Client: A tryptophan in one of the target's loops lies at the site this nanobody covers. The target is a ricin B lectin domain-containing protein from Lichtheimia, possibly just one domain of it.

Target sequence: MKHQAFPTGWFYIQANTHPQHVLTVVDKSWQPGARIELRPAAGEKKHQQWTYNDGFLVNRLSGCVMSVKQAKTNQTLVQGRRLPKDQADTQRWQYGPDNKITLQVHPSCSLNTQQVPRLVVDDEDQEQGGGWSCIEEFVEQTERLSL

Starting nanobody: QVQLVESGGGLVQAGGSLRLSCAVSGRTDFIFFFGWFRQAPGKEREFVATISSFGDDTLYADSVKGRFTISRDTAKNMVFLQMNSLKIEDTALYYCAVALGGADPSEIRTAGYDYWGQGTQVTVSS

Structure prediction before any mutation:
């Protein structure tokens, strides 16, 4: 069994099917309820950076956490206010050896790698393949390429 | 559920220095930002500085940049404001505040900060 965990510190969450596209709080929003979608990695990066704390994926810009409204198929990602752990079933994630990001309490609920990621439930096969990668040093190489 | 106690205020001559402290207790595991704000008589409360709980991400009001430094002791849930080169216009009641997330930490209005201290007075004389 392969052991895998989110890194410590700040990182990007890249879709393996869309290189250089990372989970991003749309419009650099500070607000709970703002959407999280795949976007190209950009120069201003805090809204695209996350840290893992006690099951929560915390956004570097807003301090909100990655959430879904319900643990159901086809739910999209939003950022939300961090809830107490015993009320946070839709906000606590894990990263597995198959590169899937799943809800801790509902491990059959995983994120797909679509442009607007959605939960998929009881997915026996990787319909898009690849899953997710956590990238710690993503931007420094891009910024050094002055045009 | 979070309690904040400021200390270190007082009377100081212009050009002098003070260090403010804020002890944070209670349920501190959800805190995302620590901030200092100030309010002079007859004025609205204004942002001074903020620091993230996870790293050295800091932001300063333009009026204090280069003179004030926010810092924290992560082990003790303490946050500090080192104030150098103090000016008469820095005279104010200084508040420590914490946010759990979900608002711009530089907002002039205080909507994004969830818990506040009672304040400590800083008076700068000529």
């Amino acid at each position: 069994m392969k052991h895998q965990a989110f890194p410590t510190g700040w990182f990007y969450i890249q879709a393996n099917t869309h290189p250089q596209h990372v989970l991003t709080v749309v419009d650099k929003s500070w607000q709970p309820g703002a959407r999280i979608e795949l976007r190209p990695a950009a120069g201003e990066k805090k809204h695209q950076q996350w840290t893992y704390n006690d099951g929560f994926l915390v956004n570097r810009l807003s301090g909100c956490v990655m959430s879904v409204k319900q643990a159901k198929t086809n739910q999209t990602l939003v950022q939300g206010r961090r809830l107490p752990k015993d009320q946070a079933d839709t906000q606590r994630w894990q990263y597995g050896p198959d590169n899937k990001i799943t809800l801790q309490v509902h491990p059959s609920c995983s994120l797909n790698t679509q442009q607007v990621p959605r939960l998929v439930v009881d997915d026996e096969d990787q319909e898009q393949g690849g899953g997710w990668s956590c990238i710690e040093e993503f931007v420094e190489q891009t910024e050094r390429l002055s045009l | 559920q979070v309690q904040l106690v400021e200390s270190g205020g007082g009377l100081v001559q212009a050009g002098g220095s003070l260090r403010l402290s804020c002890a944070v207790s209670g349920r501190t595991d959800f805190i995302f930002f620590f901030g200092w704000f100030r309010q002079a008589p007859g004025k609205e409360r204004e942002f001074v500085a903020t620091i993230s709980s996870f790293g050295d991400d800091t932001l300063y009001a333009d009026s204090v940049k280069g003179r004030f430094t926010i810092s924290r002791d992560t082990a003790k849930n303490m946050v500090f404001l080192q104030m150098n080169s103090l000016k008469i216009e820095d005279t104010a009641l200084y508040y420590c505040a914490v946010a759990l997330g979900g608002a711009d930490p530089s907002e002039i209005r205080t909507a994004g900060y969830d818990y506040w201290g009672q304040g400590t007075q800083v008076t700068v004389s000529s």

How does the nanobody sit?

Consultant: All structures here are computed, and each change in binding reflects a model's assessment of the interface, with nothing measured. Numbering is sequential along each chain.

That tryptophan is the target's Trp30, contacted by the binder's Phe33, Asp104 and Pro105. The binder's Phe32 lies across the target's loop from Arg60 to Gly63, and its Phe54 rests against the target's Trp10, Thr51 and Asn53. Binder aspartates 57 and 114 form salt bridges with target arginines 60 and 81, respectively. Each mutant is compared with the parent, meaning the best design so far.

Client: What does G101D do in CDR3?

Consultant: It comes out behind in the prediction. The backbone of the parent's Gly101 hydrogen-bonds to the target's Arg81, whereas the mutant has no reliable docked arrangement. An acid near an arginine sounds attractive, but this position may need glycine's small size or backbone freedom.

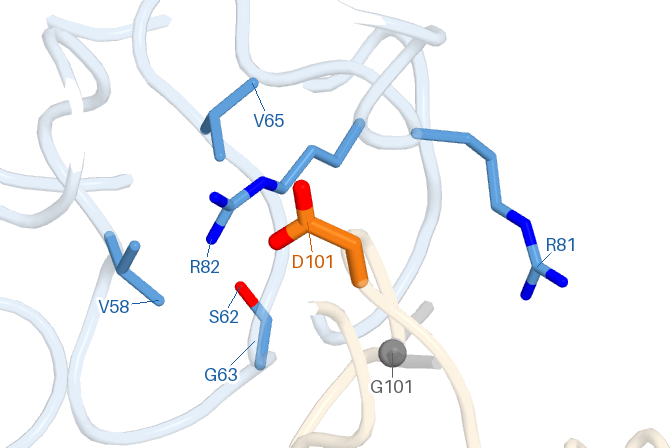
G101D laid onto the parent's pose near the target's Ser62, Gly63 and Arg81, with the old side chain gray, the new one orange and target residues blue. Here and below, any dashes link polar atoms that lie close in one sampled model; a bond that most other predictions lack is treated as absent in the text.

Client: And S52K, in CDR2?

Consultant: This mutation is predicted to strengthen binding. Ser52 has no consistent contact with the target, while the longer lysine hydrogen-bonds to the backbone of the target's Arg60. That bond plausibly outweighs the cost of bringing a positive charge near the target's Lys46. The mutant becomes the parent.

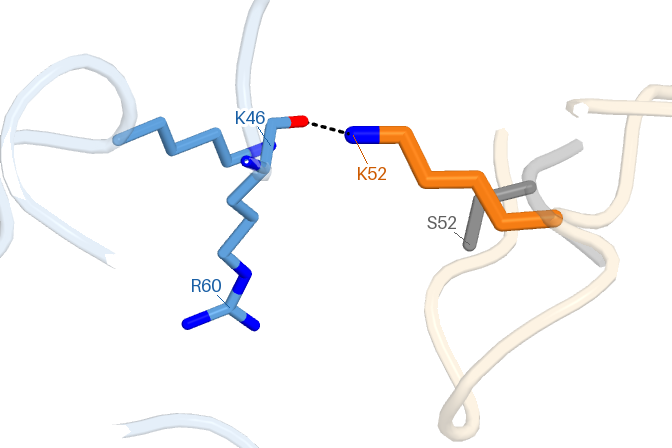
S52K with the target's Lys46 and Arg60.

Client: What about G101P?

Consultant: It underperforms in silico. Proline keeps the backbone hydrogen bond to the target's Arg81 and adds packing against Gly63, so the contacts alone don't explain the decline. Its ring may restrict a backbone that needs to bend freely.

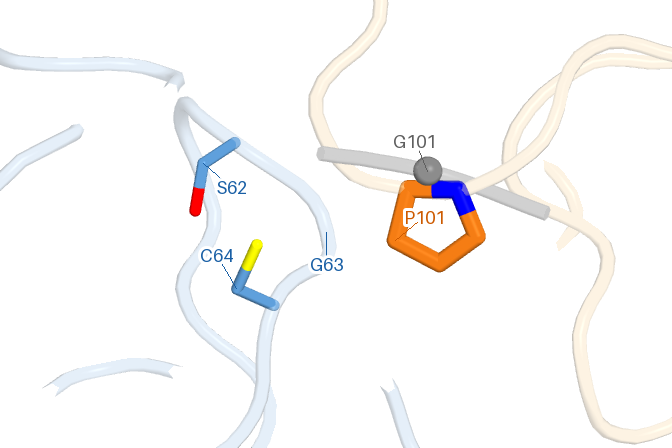
G101P beside the target's Ser62, Gly63 and Cys64.

Client: How does G101S compare?

Consultant: It comes out far behind in the prediction. Where glycine bonds to the target's Arg81, serine leaves the model unsure how the proteins fit together. Even a small side chain seems hard to accommodate here.

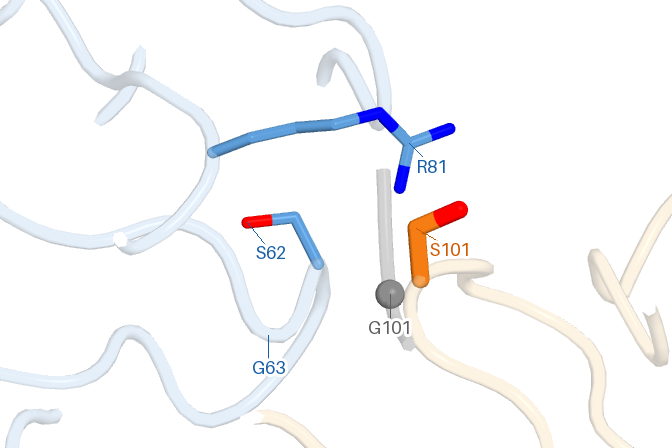
G101S superimposed on the parent's pose, with the target's Ser62, Gly63 and Arg81.

Client: What happens with F32D in CDR1?

Consultant: Binding is predicted to weaken sharply. The parent's Phe32 covers the target's Arg60, Leu61, Ser62 and Gly63, and with aspartate no dependable binding mode emerges. A short, charged group probably cannot replace a broad ring lying against that loop, even with an arginine nearby.

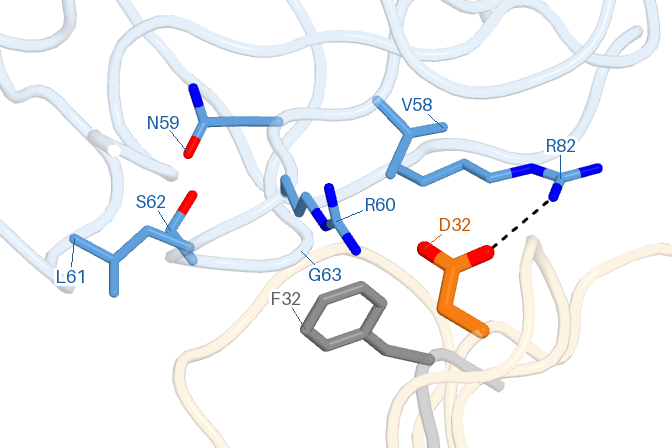
F32D and the target's stretch from Val58 to Gly63.

Client: And T58S in CDR2?

Consultant: It outperforms the parent in silico. Neither threonine nor serine at this binder position makes lasting contact with the target, so the interface offers no direct explanation. Removing a methyl group might change how CDR2 settles. The mutation is carried forward alongside S52K.

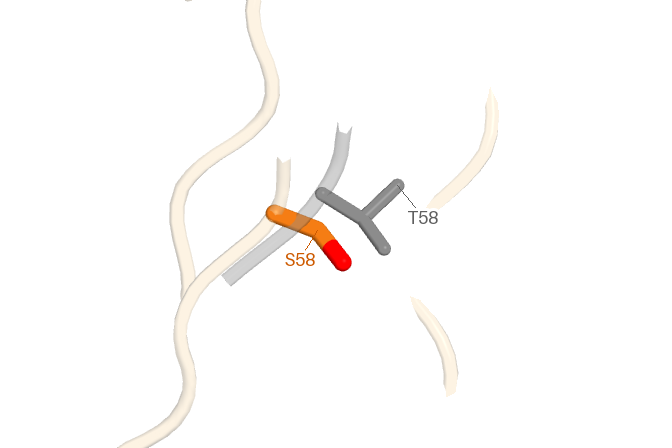
T58S, with no target residue close enough to be drawn.

Client: What does L100G do in CDR3?

Consultant: This mutant comes out far ahead in the prediction. Leu100 only grazes the target's Arg81, and glycine makes no persistent contact. Elsewhere, the binder's Phe30 loses its packing against the target's Arg82, Leu83 and Pro84. Those changes don't account for the gain, though a more flexible CDR3 may seat itself better. The parent now carries S52K, T58S and L100G.

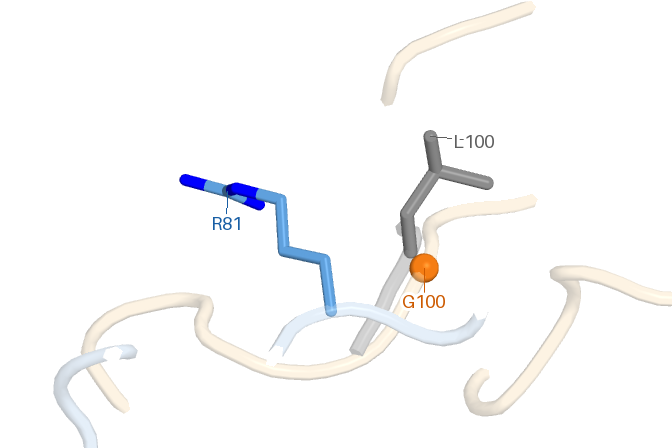
L100G near the target's Arg81.

Client: How about D57E in CDR2?

Consultant: It is predicted to weaken binding. Asp57 forms a salt bridge with the target's Arg60, and glutamate reaches both Arg60 and Lys46. However, the binder's Phe32 stops packing against Arg60. The longer side chain may disturb the arrangement around that arginine, at a cost the added charge pairing doesn't repay.

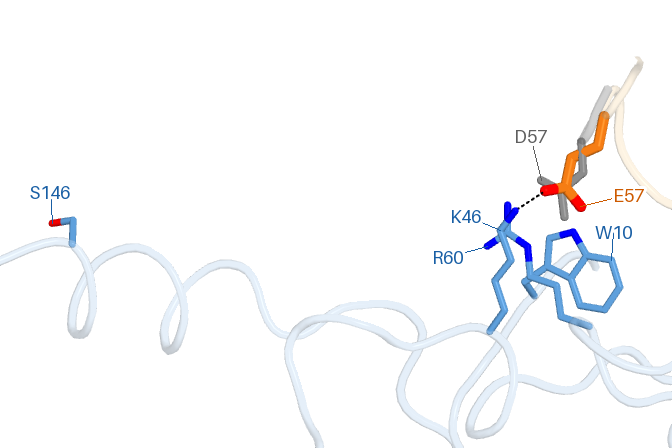
D57E with the target's Trp10, Lys46 and Arg60.

Client: What is the result for G102I?

Consultant: It underperforms badly in silico. The binder's Gly102 makes a backbone-to-backbone hydrogen bond with the target's Ser62, and the isoleucine mutant cannot be placed with confidence. Such a bond needs the chains close together, which a bulky, branched side chain probably prevents.

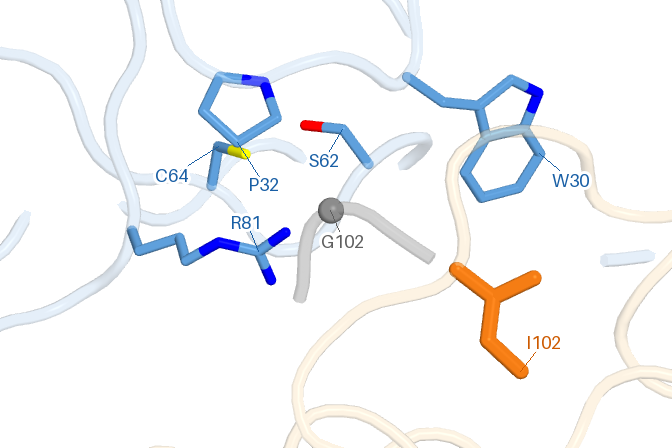
G102I overlaid on the parent's pose, near the target's Trp30, Ser62 and Arg81.

Client: And P105V, further along CDR3?

Consultant: It comes out about level in the prediction. Valine packs against the target's Trp30 as proline does, and the binder's Phe33 picks up a contact with that ring too. A compact nonpolar side chain seems sufficient here. With no clear gain, the parent keeps proline.

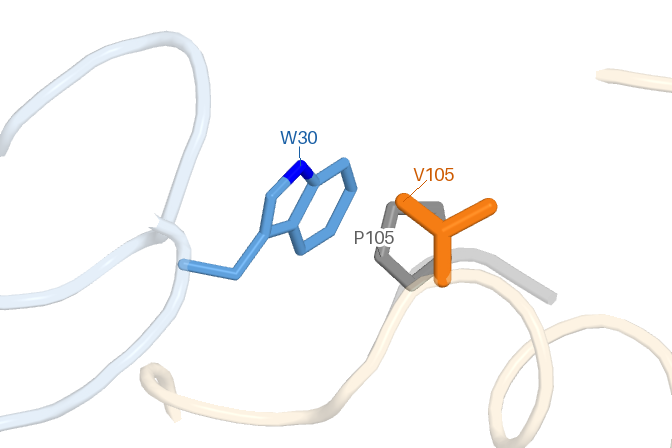
P105V beside the target's Trp30.

Client: What does G101I give?

Consultant: A large predicted weakening of binding. Glycine's backbone bond to the target's Arg81 gives way to a complex the model cannot settle on. Acidic, cyclic, small polar and hydrophobic replacements all trail glycine, which suggests a need for minimal bulk or an unusual backbone shape.

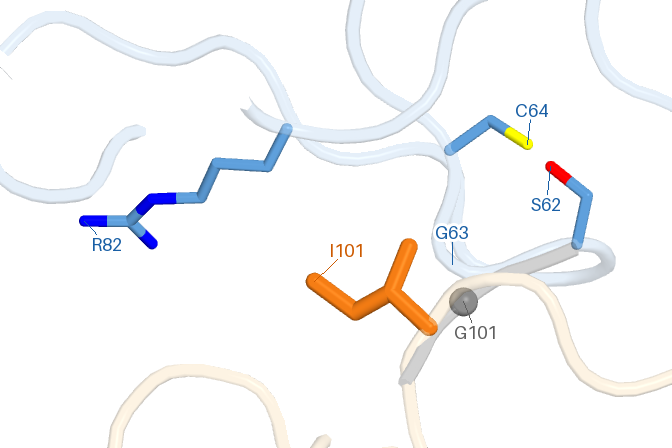
G101I with the target's Ser62, Gly63, Cys64 and Arg82.

Client: And P105L?

Consultant: This one falls far behind in the prediction. Proline rests on the target's Trp30, but leucine yields no trustworthy placement. Since valine is tolerated, the likely problem is leucine's longer reach, and being nonpolar is apparently not enough.

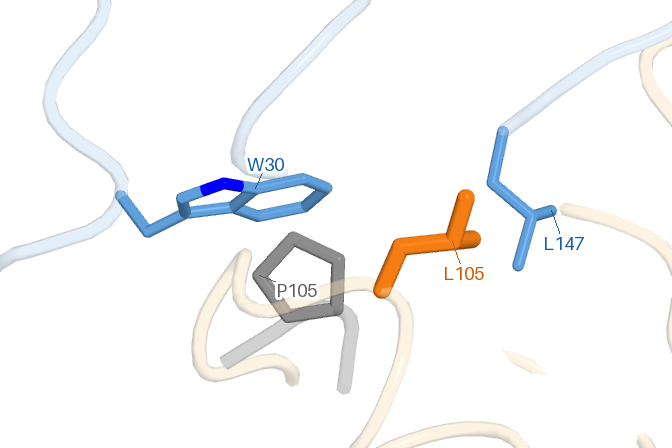
P105L laid onto the parent's pose, with the target's Trp30 and Leu147.

Client: What about A103W in the same loop?

Consultant: It underperforms by a wide margin in silico. Ala103 just brushes the target's Trp30 and Ser62, whereas tryptophan packs against Arg81. The binder's Gly102 gains a backbone hydrogen bond to Arg81 and its Asp57 a salt bridge with the target's Lys46, while its Phe32 loses contact with Arg60. The big ring may shift the whole interface into a poorer fit despite the new contacts.

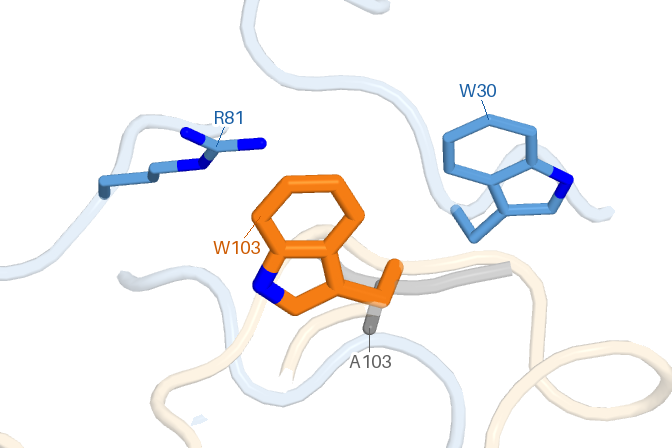
A103W with the target's Trp30 and Arg81.

Client: How does F54L fare in CDR2?

Consultant: It is predicted to weaken binding greatly. Leucine touches the same target residues as phenylalanine: Trp10, Thr51, Asn53 and Val58. Elsewhere, the binder's Phe32 gains contact with Trp10, its Lys52 comes near the like charge of the target's Arg60, and its Arg27 leaves the target's Pro84. A flat aromatic ring probably fills this patch better and holds the neighbouring loops in position.

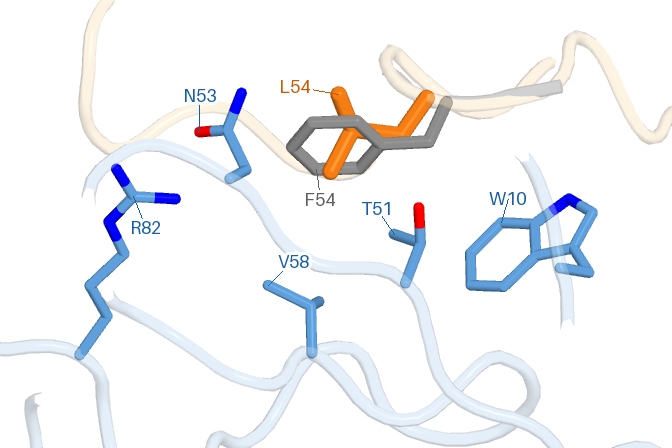
F54L with the target's Trp10, Thr51, Asn53 and Val58.

Client: And D56H?

Consultant: Predicted binding is essentially unchanged. Neither aspartate nor histidine at this CDR2 position holds a contact with the target, which may be why losing the charge matters little. The parent keeps Asp56.

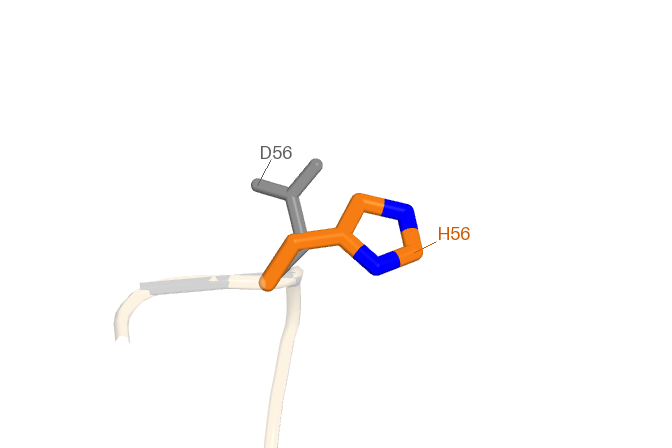
D56H, with no target residue near enough to appear.

Client: What does D57Q do?

Consultant: It comes out behind in the prediction. Glutamine trades the salt bridge with the target's Arg60 for a hydrogen bond to Lys46. The binder's Asp56 pairs with Arg60 instead, and its Phe32 loses contact with that arginine. Glutamate and glutamine are both longer than aspartate and both cost that Phe32 contact, so length may matter here apart from charge.

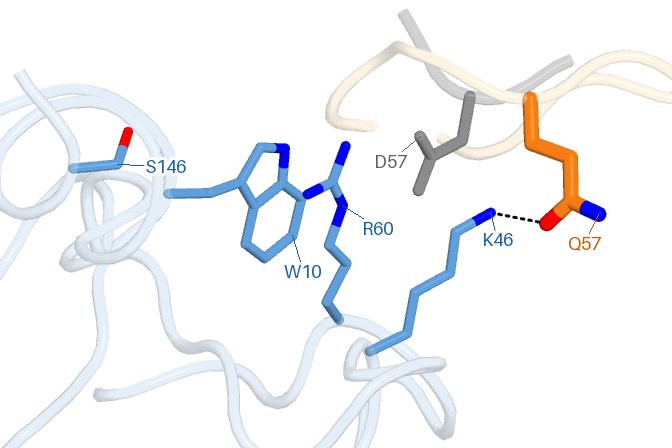
D57Q with the target's Trp10, Lys46 and Arg60.

Client: Which design is best overall?

Consultant: The one carrying S52K, T58S and L100G. It comes out far ahead of the starting nanobody in the prediction, and its modelled interface is confident.

Final nanobody: QVQLVESGGGLVQAGGSLRLSCAVSGRTDFIFFFGWFRQAPGKEREFVATIKSFGDDSLYADSVKGRFTISRDTAKNMVFLQMNSLKIEDTALYYCAVAGGGADPSEIRTAGYDYWGQGTQVTVSS

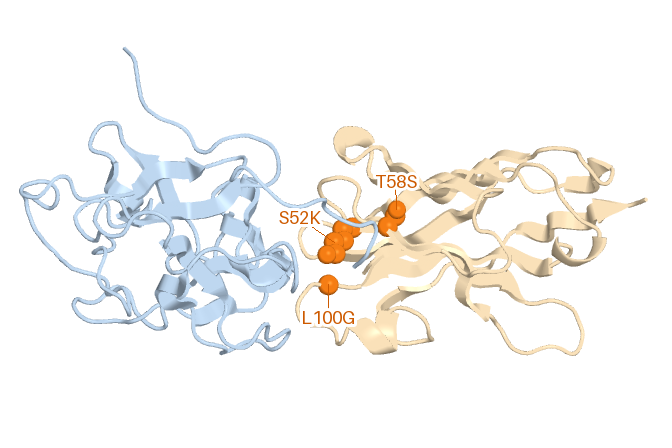
The whole final complex, with the target pale blue, the binder pale orange and the side chains that differ from the start as orange spheres.

Client: So what does this target want from a binder?

Consultant: The predictions favor aromatic rings at binder positions 32 and 54. Phe32 covers the target's Val58, Arg60, Ser62 and Gly63, while Phe54 covers its Trp10, Thr51, Asn53 and Val58. Around the target's Arg60, they favor a short acid, Asp57, for the salt bridge and Lys52 to reach the backbone. Serine is preferred to threonine at binder position 58, for unclear reasons.

In CDR3, they favor glycines at 100, 101 and 102, the latter two bonding through their backbones to the target's Arg81 and Ser62, respectively. Alanine is preferred to tryptophan at 103, and a compact proline or valine at 105 suits the target's Trp30. The binder's Arg27 and Asp29 also contact the target's Pro84 and Arg82, though no mutation tests them.

The changes to avoid, on these predictions, are any of the tested replacements for Gly101, added bulk at 102, 103 or 105, a longer side chain at 57, and loss of either aromatic ring. Extra contacts alone are a poor guide, since several mutants gain them and still underperform in silico.